# Changing a minibinder against YceD

The target is the large ribosomal RNA subunit accumulation protein YceD from Nitrosomonas.

Target sequence: MSKQFIIDTLNFIRNAGVHRGKILPAELERLRTFLSDHSGKIAYSINGIFDEKGRSTLKITINGVIALCCQRCLGKLEHDLNIKTDLLIAKNEDELAYYDEDSSVDAILASHEMDALILIEDEIILSLPIAPRHREDECSIGNVANNVPESTKLMEQHSLESLKNKFTKA

Starting binder sequence: MRKEEILEYLALGDGEFMFKAGEIAIYVQAERDEDGNLYARTVVRDRKEEKIISVGPWIRVSEEELEKIVDEVMEIVN

In silico complex, binder last:
Amino acid sequence: MSKQFIIDTLNFIRNAGVHRGKILPAELERLRTFLSDHSGKIAYSINGIFDEKGRSTLKITINGVIALCCQRCLGKLEHDLNIKTDLLIAKNEDELAYYDEDSSVDAILASHEMDALILIEDEIILSLPIAPRHREDECSIGNVANNVPESTKLMEQHSLESLKNKFTKA
Amino acid sequence: MRKEEILEYLALGDGEFMFKAGEIAIYVQAERDEDGNLYARTVVRDRKEEKIISVGPWIRVSEEELEKIVDEVMEIVN
Repeated sequence: MSKQFIIDTLNFIRNAGVHRGKILPAELERLRTFLSDHSGKIAYSINGIFDEKGRSTLKITINGVIALCCQRCLGKLEHDLNIKTDLLIAKNEDELAYYDEDSSVDAILASHEMDALILIEDEIILSLPIAPRHREDECSIGNVANNVPESTKLMEQHSLESLKNKFTKA
Repeated sequence: MRKEEILEYLALGDGEFMFKAGEIAIYVQAERDEDGNLYARTVVRDRKEEKIISVGPWIRVSEEELEKIVDEVMEIVN
């Protein structure tokens, strides 16, 4: 079991904090919905910085490998992770609303208890490709076990129509 | 950013745009496959808990169908 790390966001940034961790894919419950198995390793870092405009920022990096399902053979596909992203931390709702006006930035409200693993898992989910496939001759056609993803779904899936029904009154 | 600029950006097929509304955010992500076909999906983040709570499927879209998705997301968030 990986060690959970809780961040007091603005304090972490003020102190130029650095956090590094390692995660097994099995520990990321929402990500498991997308995996063919739990093999692989994930390493990450979170750095508290001020960007070139002096804004409170978490600089996040994620590297590693996870197992996706090949869309051709439905077998295991090793997928490399190489993610770098910046997340602005708004000190209050007014600053968040100000940042929200800029479509080029991603911002969240400051928290005394942000869970680093939730953040890392979200970034990985957002990075997943549309149609992962082995190179042409790497599929194991004769041994296609029906890869049965873990039957427990920990991530809600929607259609655009269902999303409209959930969040609009018409 | 204007809707036309958002659509031009998404049609490149290597990015995303986040539409924000109060307690939720909806990402529209777009990606082109190796044959140049454009795909899009939507992802919902709960802004109160600051985590992704649901994910839509990748669907193949024309640029016109991408615009329809963006229009529908804009209606949801506004």

All the complexes here are computer models, and the binding outcomes drawn from them are predictions, not measurements.

1. After the binder changes I24V, E31K, I52L and I76V, does it hold the target more or less avidly? Far less avidly, the prediction says. Originally, binder I24 and I76 meet target F167, binder E31 meets target I130, and binder I52 nestles among target D122, I125, L126 and M155. The mutant cannot be placed reliably, but two shorter side chains may leave F167 poorly covered. The starting sequence remains the working design.

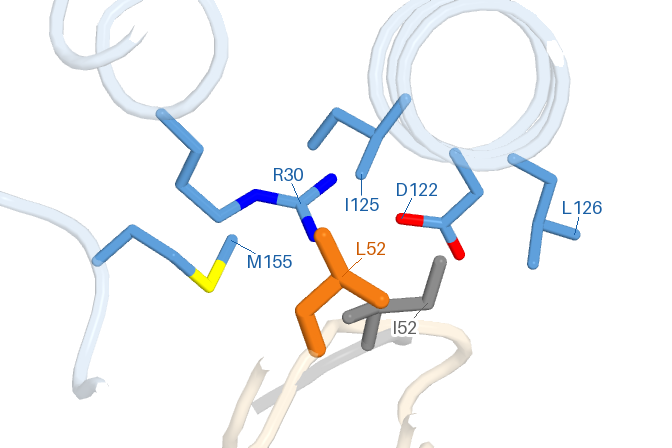
I52L overlaid on the earlier pose beside target D122, I125, L126 and M155, with the old side chain gray, the new one orange and target residues blue. Only one of the repeated predictions is pictured each time, with dashes for its possible hydrogen bonds; a bond that most other predictions lack is treated as absent in the text.

2. Do E31F, R47I and I76V make a stronger binder, a weaker one, or neither? A much weaker one is predicted, with no dependable pose. Isoleucine cannot keep the salt bridge from binder loop residue R47 to target D100. Valine also shortens binder I76, which reaches from the second helix to target L163, K164 and F167, so that packing may suffer.

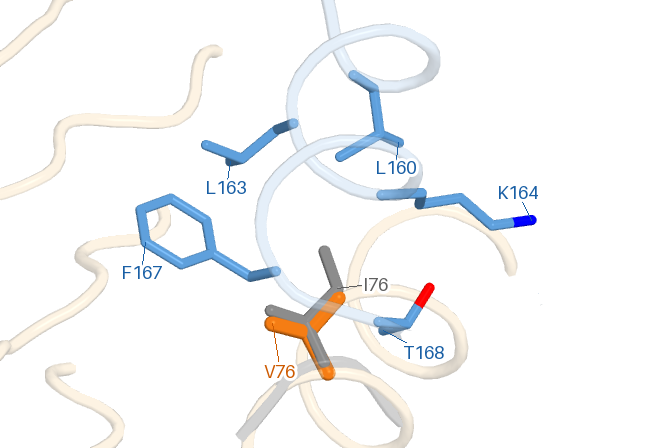
I76V overlaid on the earlier pose, near target L163, K164 and F167.

3. Are M1A, I52N, I53V and I69A expected to increase affinity? No, a large decrease is expected. Binder M1 and I53 only graze the target, whereas binder I52 lies against target I125 and L126, and binder I69 against target L160. The mutant's placement is uncertain, but polar asparagine and tiny alanine probably suit these greasy surfaces poorly.

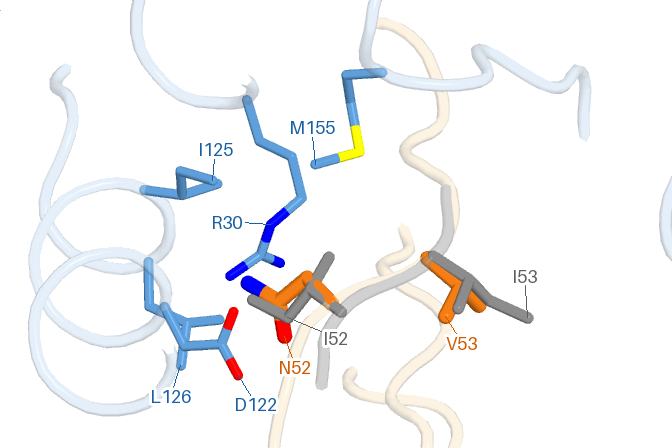
I52N and I53V laid onto the earlier pose, with target I125, L126 and M155.

4. Are Y27F, E31N and S54Q likely to harm binding? Yes, the prediction is worse. In the working design, binder Y27 rests on target L126, binder E31 touches target I130, and binder S54 hydrogen-bonds to target H158. Glutamine may be too long to reproduce serine's bond, though there is no trustworthy pose to confirm this.

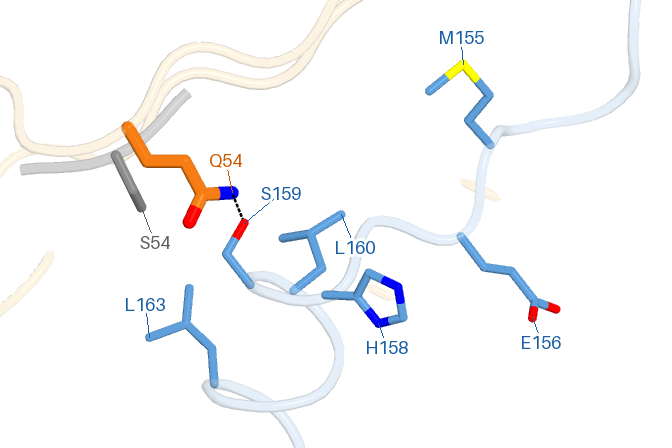
S54Q with target E156, H158 and S159.

5. Do R32E, E50Y and I52A leave binding unchanged? No, predicted binding falls sharply. Binder R32 only brushes target I130, while on the binder's fourth strand E50 leans on target I108 and I52 touches several residues. The new contacts are unresolved, but alanine plausibly leaves much of isoleucine's space empty.

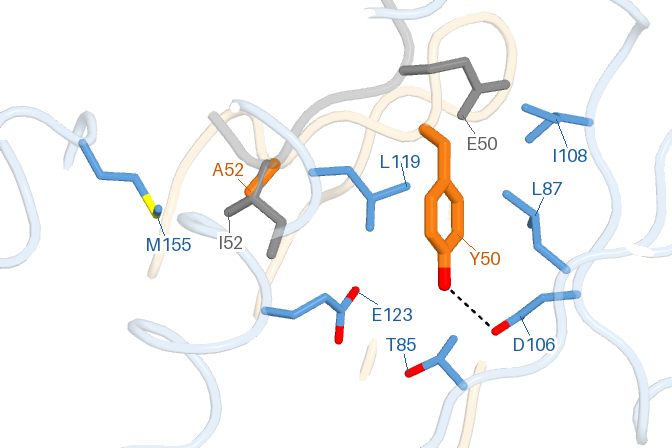
E50Y and I52A with target I108, L119, E123 and M155.

6. With E31M, D33E, R47E and I69K, is the binder's grip tighter or looser? Far looser, by prediction, and no convincing complex emerges. Glutamate at binder position 47 could repel target D100, which arginine attracts, and lysine puts a charge where binder I69 meets target L160. The other two changes, near target I130, may also contribute.

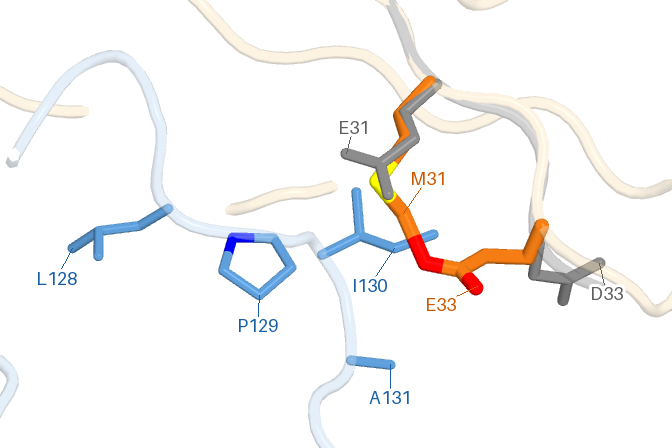
E31M and D33E overlaid on the earlier pose, near target P129 and I130.

7. Where does the mutant with K51L and E72P belong: stronger, weaker or the same? It is predicted to be far weaker. Before the changes, binder K51 contacts target I118, and binder E72 contacts target L160 and K164. The new arrangement is unclear, but proline lacks the backbone hydrogen that a helix needs and may distort the binder's second helix.

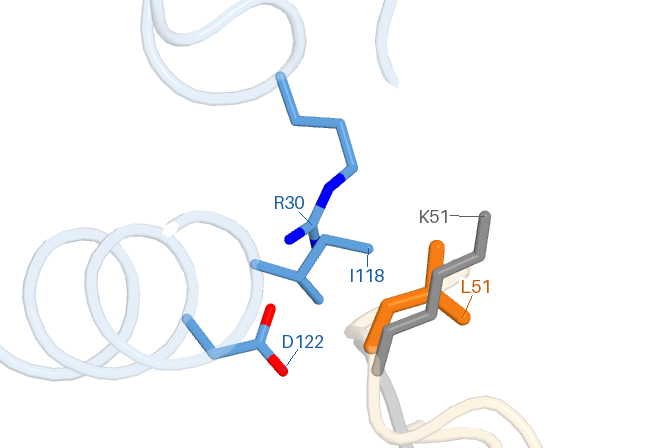
K51L with target R30, I118 and D122.

8. Should M1Y, Q29L, T42I and I76V raise affinity? No, a steep drop is expected, with no settled pose. Binder Q29 hydrogen-bonds to the backbone of target L126, and binder T42 to target H158. Their hydrocarbon replacements cannot form such side-chain bonds. I76V again appears in a poor mutant, though never alone, so its share is unknown.

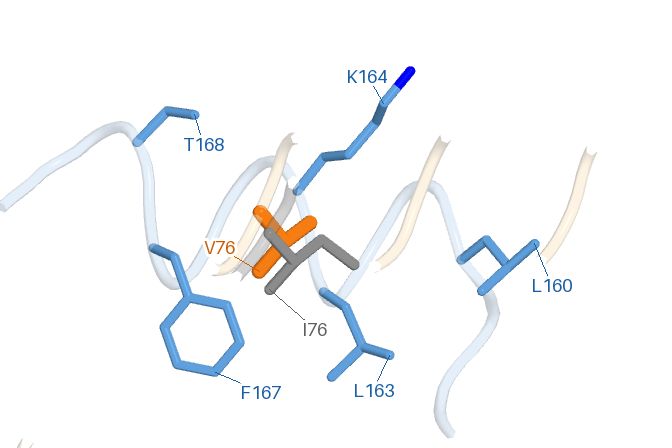
I76V with target L163, K164 and F167.

9. Is the combination of Y39Q, R41A, I52M and I69M likely to hurt binding? Yes, severe harm is predicted. It removes the binder Y39 ring from target I130, along with the binder R41 side chain that bonds to the backbone of target I125. These third-strand losses could explain the result, as could the two flexible methionines; the modelled complex is too uncertain to tell.

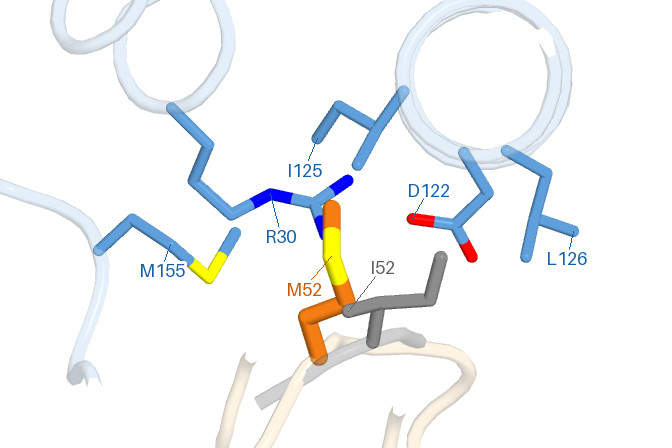
I52M laid onto the earlier pose, among target D122, I125, L126 and M155.

10. Does binding stay the same with Y39W, E50Q and I52L? No, predicted binding goes up, and this mutant becomes the working design. Binder W39 and Q50 keep their contacts with target I130 and I108, respectively. Binder L52 keeps its backbone hydrogen bonds to target R30 and D122 but loses target M155. Elsewhere, binder E31 gains target P129, and binder E34 forms a salt bridge with target R72. The broader tryptophan ring may cover I130 better, although no single change can take the credit.

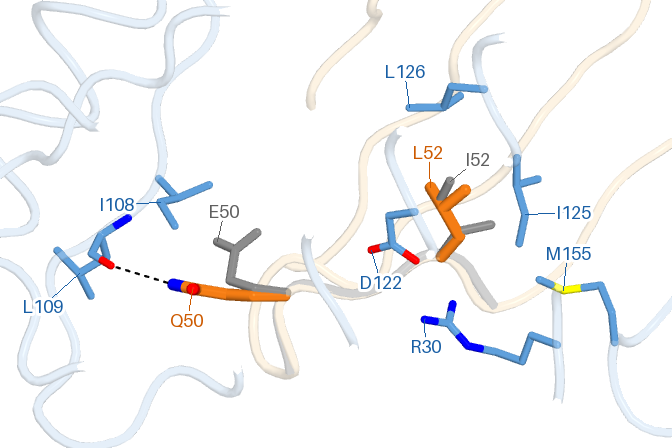
I52L and E50Q with target R30, I108, D122 and L126.

11. After E34L and L52V, does the binder bind more or less avidly? Much less avidly in the prediction, so both changes are dropped. Binder loop residue E34 has salt bridges to target R72 and R133, whereas leucine merely touches R133. Binder V52 reaches target M155 but loses target I125 and L126. Lost charge pairing and lost hydrophobic packing are both plausible causes.

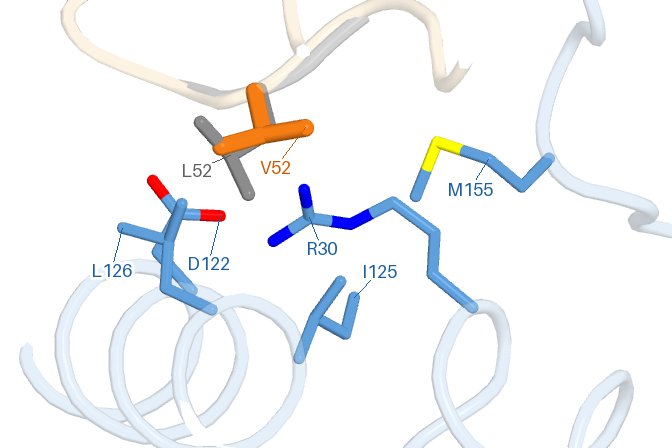
L52V with target D122, I125, L126 and M155.

12. Do A21G and L52I strengthen the binder, weaken it, or make no difference? They are predicted to strengthen it, and both join the working design. Binder position 21 has no lasting target contact either way. Binder I52 regains target M155 while holding target I125 and L126. Binder R47 pairs with target E93 and binder V55 meets target F34, while the bridge to target R72 disappears. Fuller packing may help, though an indirect effect of glycine is also possible.

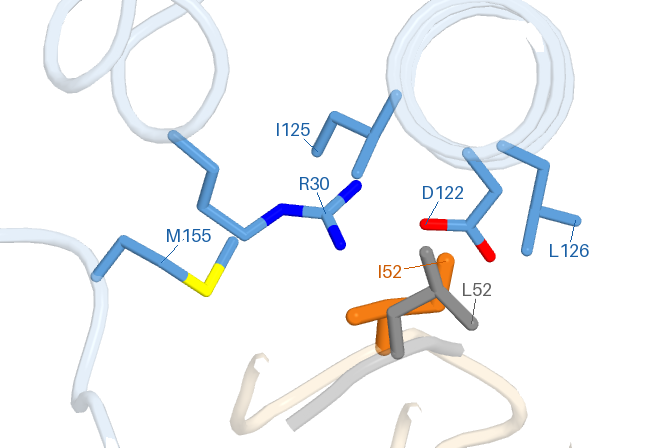
L52I with target I125, L126 and M155.

13. Is higher affinity expected from K51D and I52V? No, far lower affinity is expected, and the mutant finds no reliable placement. Aspartate shortens the binder side chain lying against target I118 and may be repelled by target D122. Valine at binder position 52 could again be too short to cover target I125 and L126.

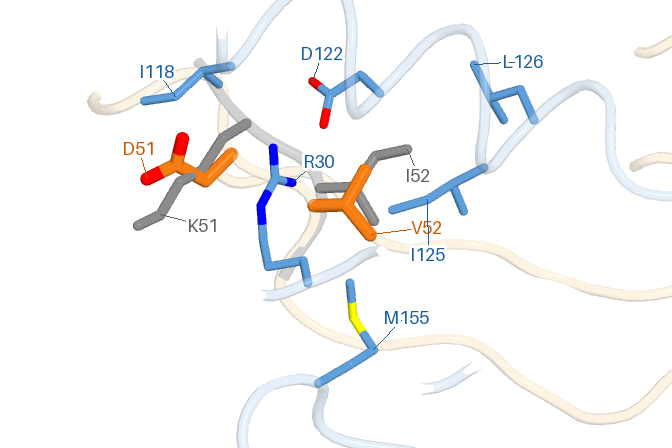
I52V and K51D overlaid on the earlier pose, with target I118, D122, I125 and L126.

14. Are L12K, R47Q, K51R and I52L likely to damage binding? No, a benefit is predicted, and all four enter the working design. Binder position 12 stays off the interface, Q47 gives up the bridge to target E93, and L52 lets go of target M155. Binder position 51 shifts from target I118 to target R30, despite their like charges. Binder V55 gains a backbone hydrogen bond to target H158, which may help, but the contacts do not readily explain the improvement.

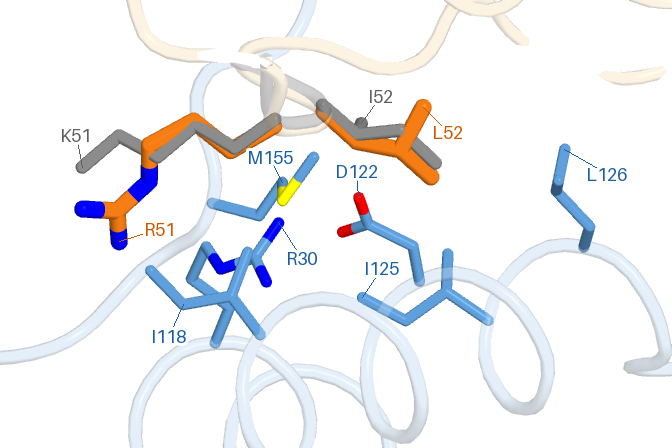
I52L and K51R with target R30, I118, D122 and M155.

15. Is binding unaffected by K12P, T42Y, L52I and N78Q? No, computed binding drops steeply. Binder Y42 reaches target S159, L160 and L163, but both this position and binder V55 lose their hydrogen bonds to target H158. The bulky ring may push that target loop aside. Binder I52 also loses target I125, and away from the interface, proline may disturb the binder's first helix.

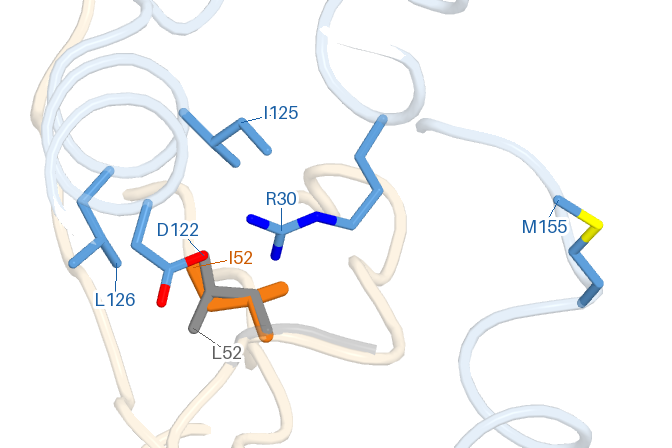
L52I with target R30, D122, I125 and L126.

16. Given A25S, V44T and G56E, does the binder hold on more or less tightly? Far less tightly, according to the prediction. Binder S25 makes no stable target contact, and binder T44 still meets target L163, now with a more polar side chain. Binder position 56 trades its bond to target H158 for one to target S159, and binder T42 loses H158 too. The new bond seems a poor substitute.

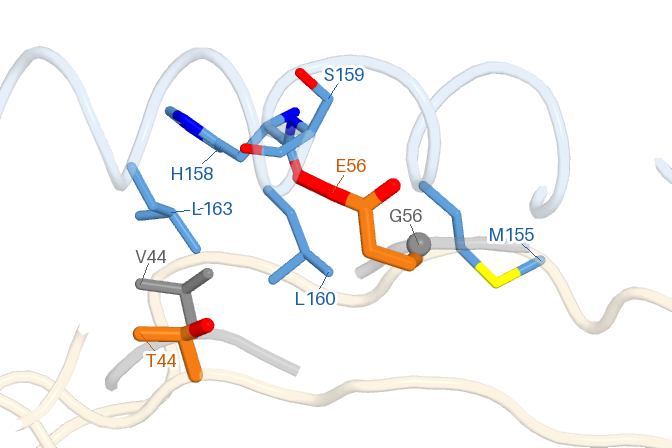
G56E and V44T with target H158, S159 and L163.

17. Is the mutant with M1P, A25S and V44T stronger, weaker or unchanged as a binder? It is predicted to be much weaker. Binder P1 retains the contact with target S103, but T44 now hardly reaches target L163. Hydrogen bonds from binder T42 to target H158 and from binder Q50 to target S111 vanish. A25S and V44T recur from the previous mutant, which casts suspicion on the pair without separating them.

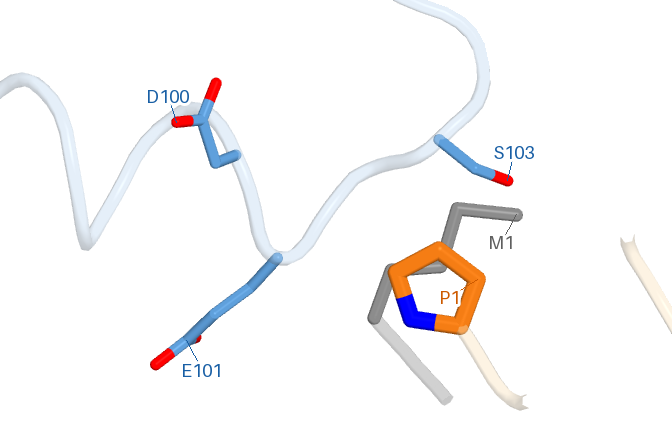
M1P with target D100, E101 and S103.

The best design overall is mutant 14, predicted to bind far better than the start and modelled with a confident interface. It carries L12K, A21G, Y39W, R47Q, E50Q, K51R and I52L.

Final binder sequence: MRKEEILEYLAKGDGEFMFKGGEIAIYVQAERDEDGNLWARTVVRDQKEQRLISVGPWIRVSEEELEKIVDEVMEIVN

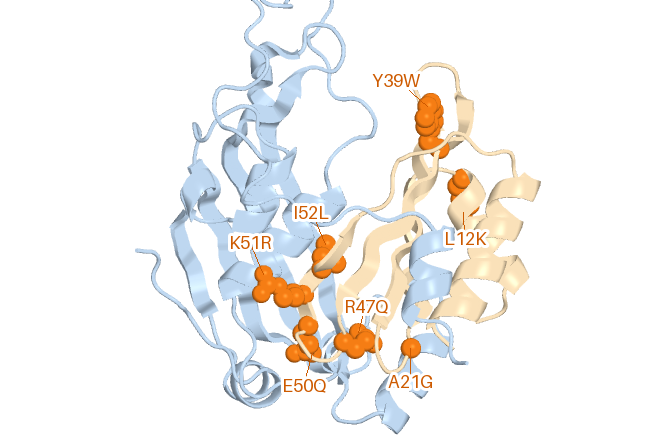
The final complex, with the target pale blue, the binder pale orange and side chains that differ from the start as orange spheres.

What does this target want from a binder? The predictions favor hydrogen bonds around target H158, supplied by the small polar side chains of binder T42 and S54 and the backbones of T42, V55 and G56. They also favor leucine or isoleucine at binder position 52, covering target I125 and L126 while the backbone bonds to target R30 and D122. Neither residue is consistently superior, and contact from this position to target M155 appears optional.

The favored designs keep hydrophobic binder I24, V44, I69 and I76 against target L160, L163 and F167. They set an aromatic ring at binder position 39 on target I130, and retain binder Q29 and R41 as hydrogen-bond donors to the target backbone. A salt bridge from binder position 47 seems dispensable.

The predictions argue against small or polar residues at binder position 52, bulk at 42 or 56, smaller or more polar residues in that hydrophobic group, and proline within the helices. Every mutant combines several changes, so each of these preferences is an inference.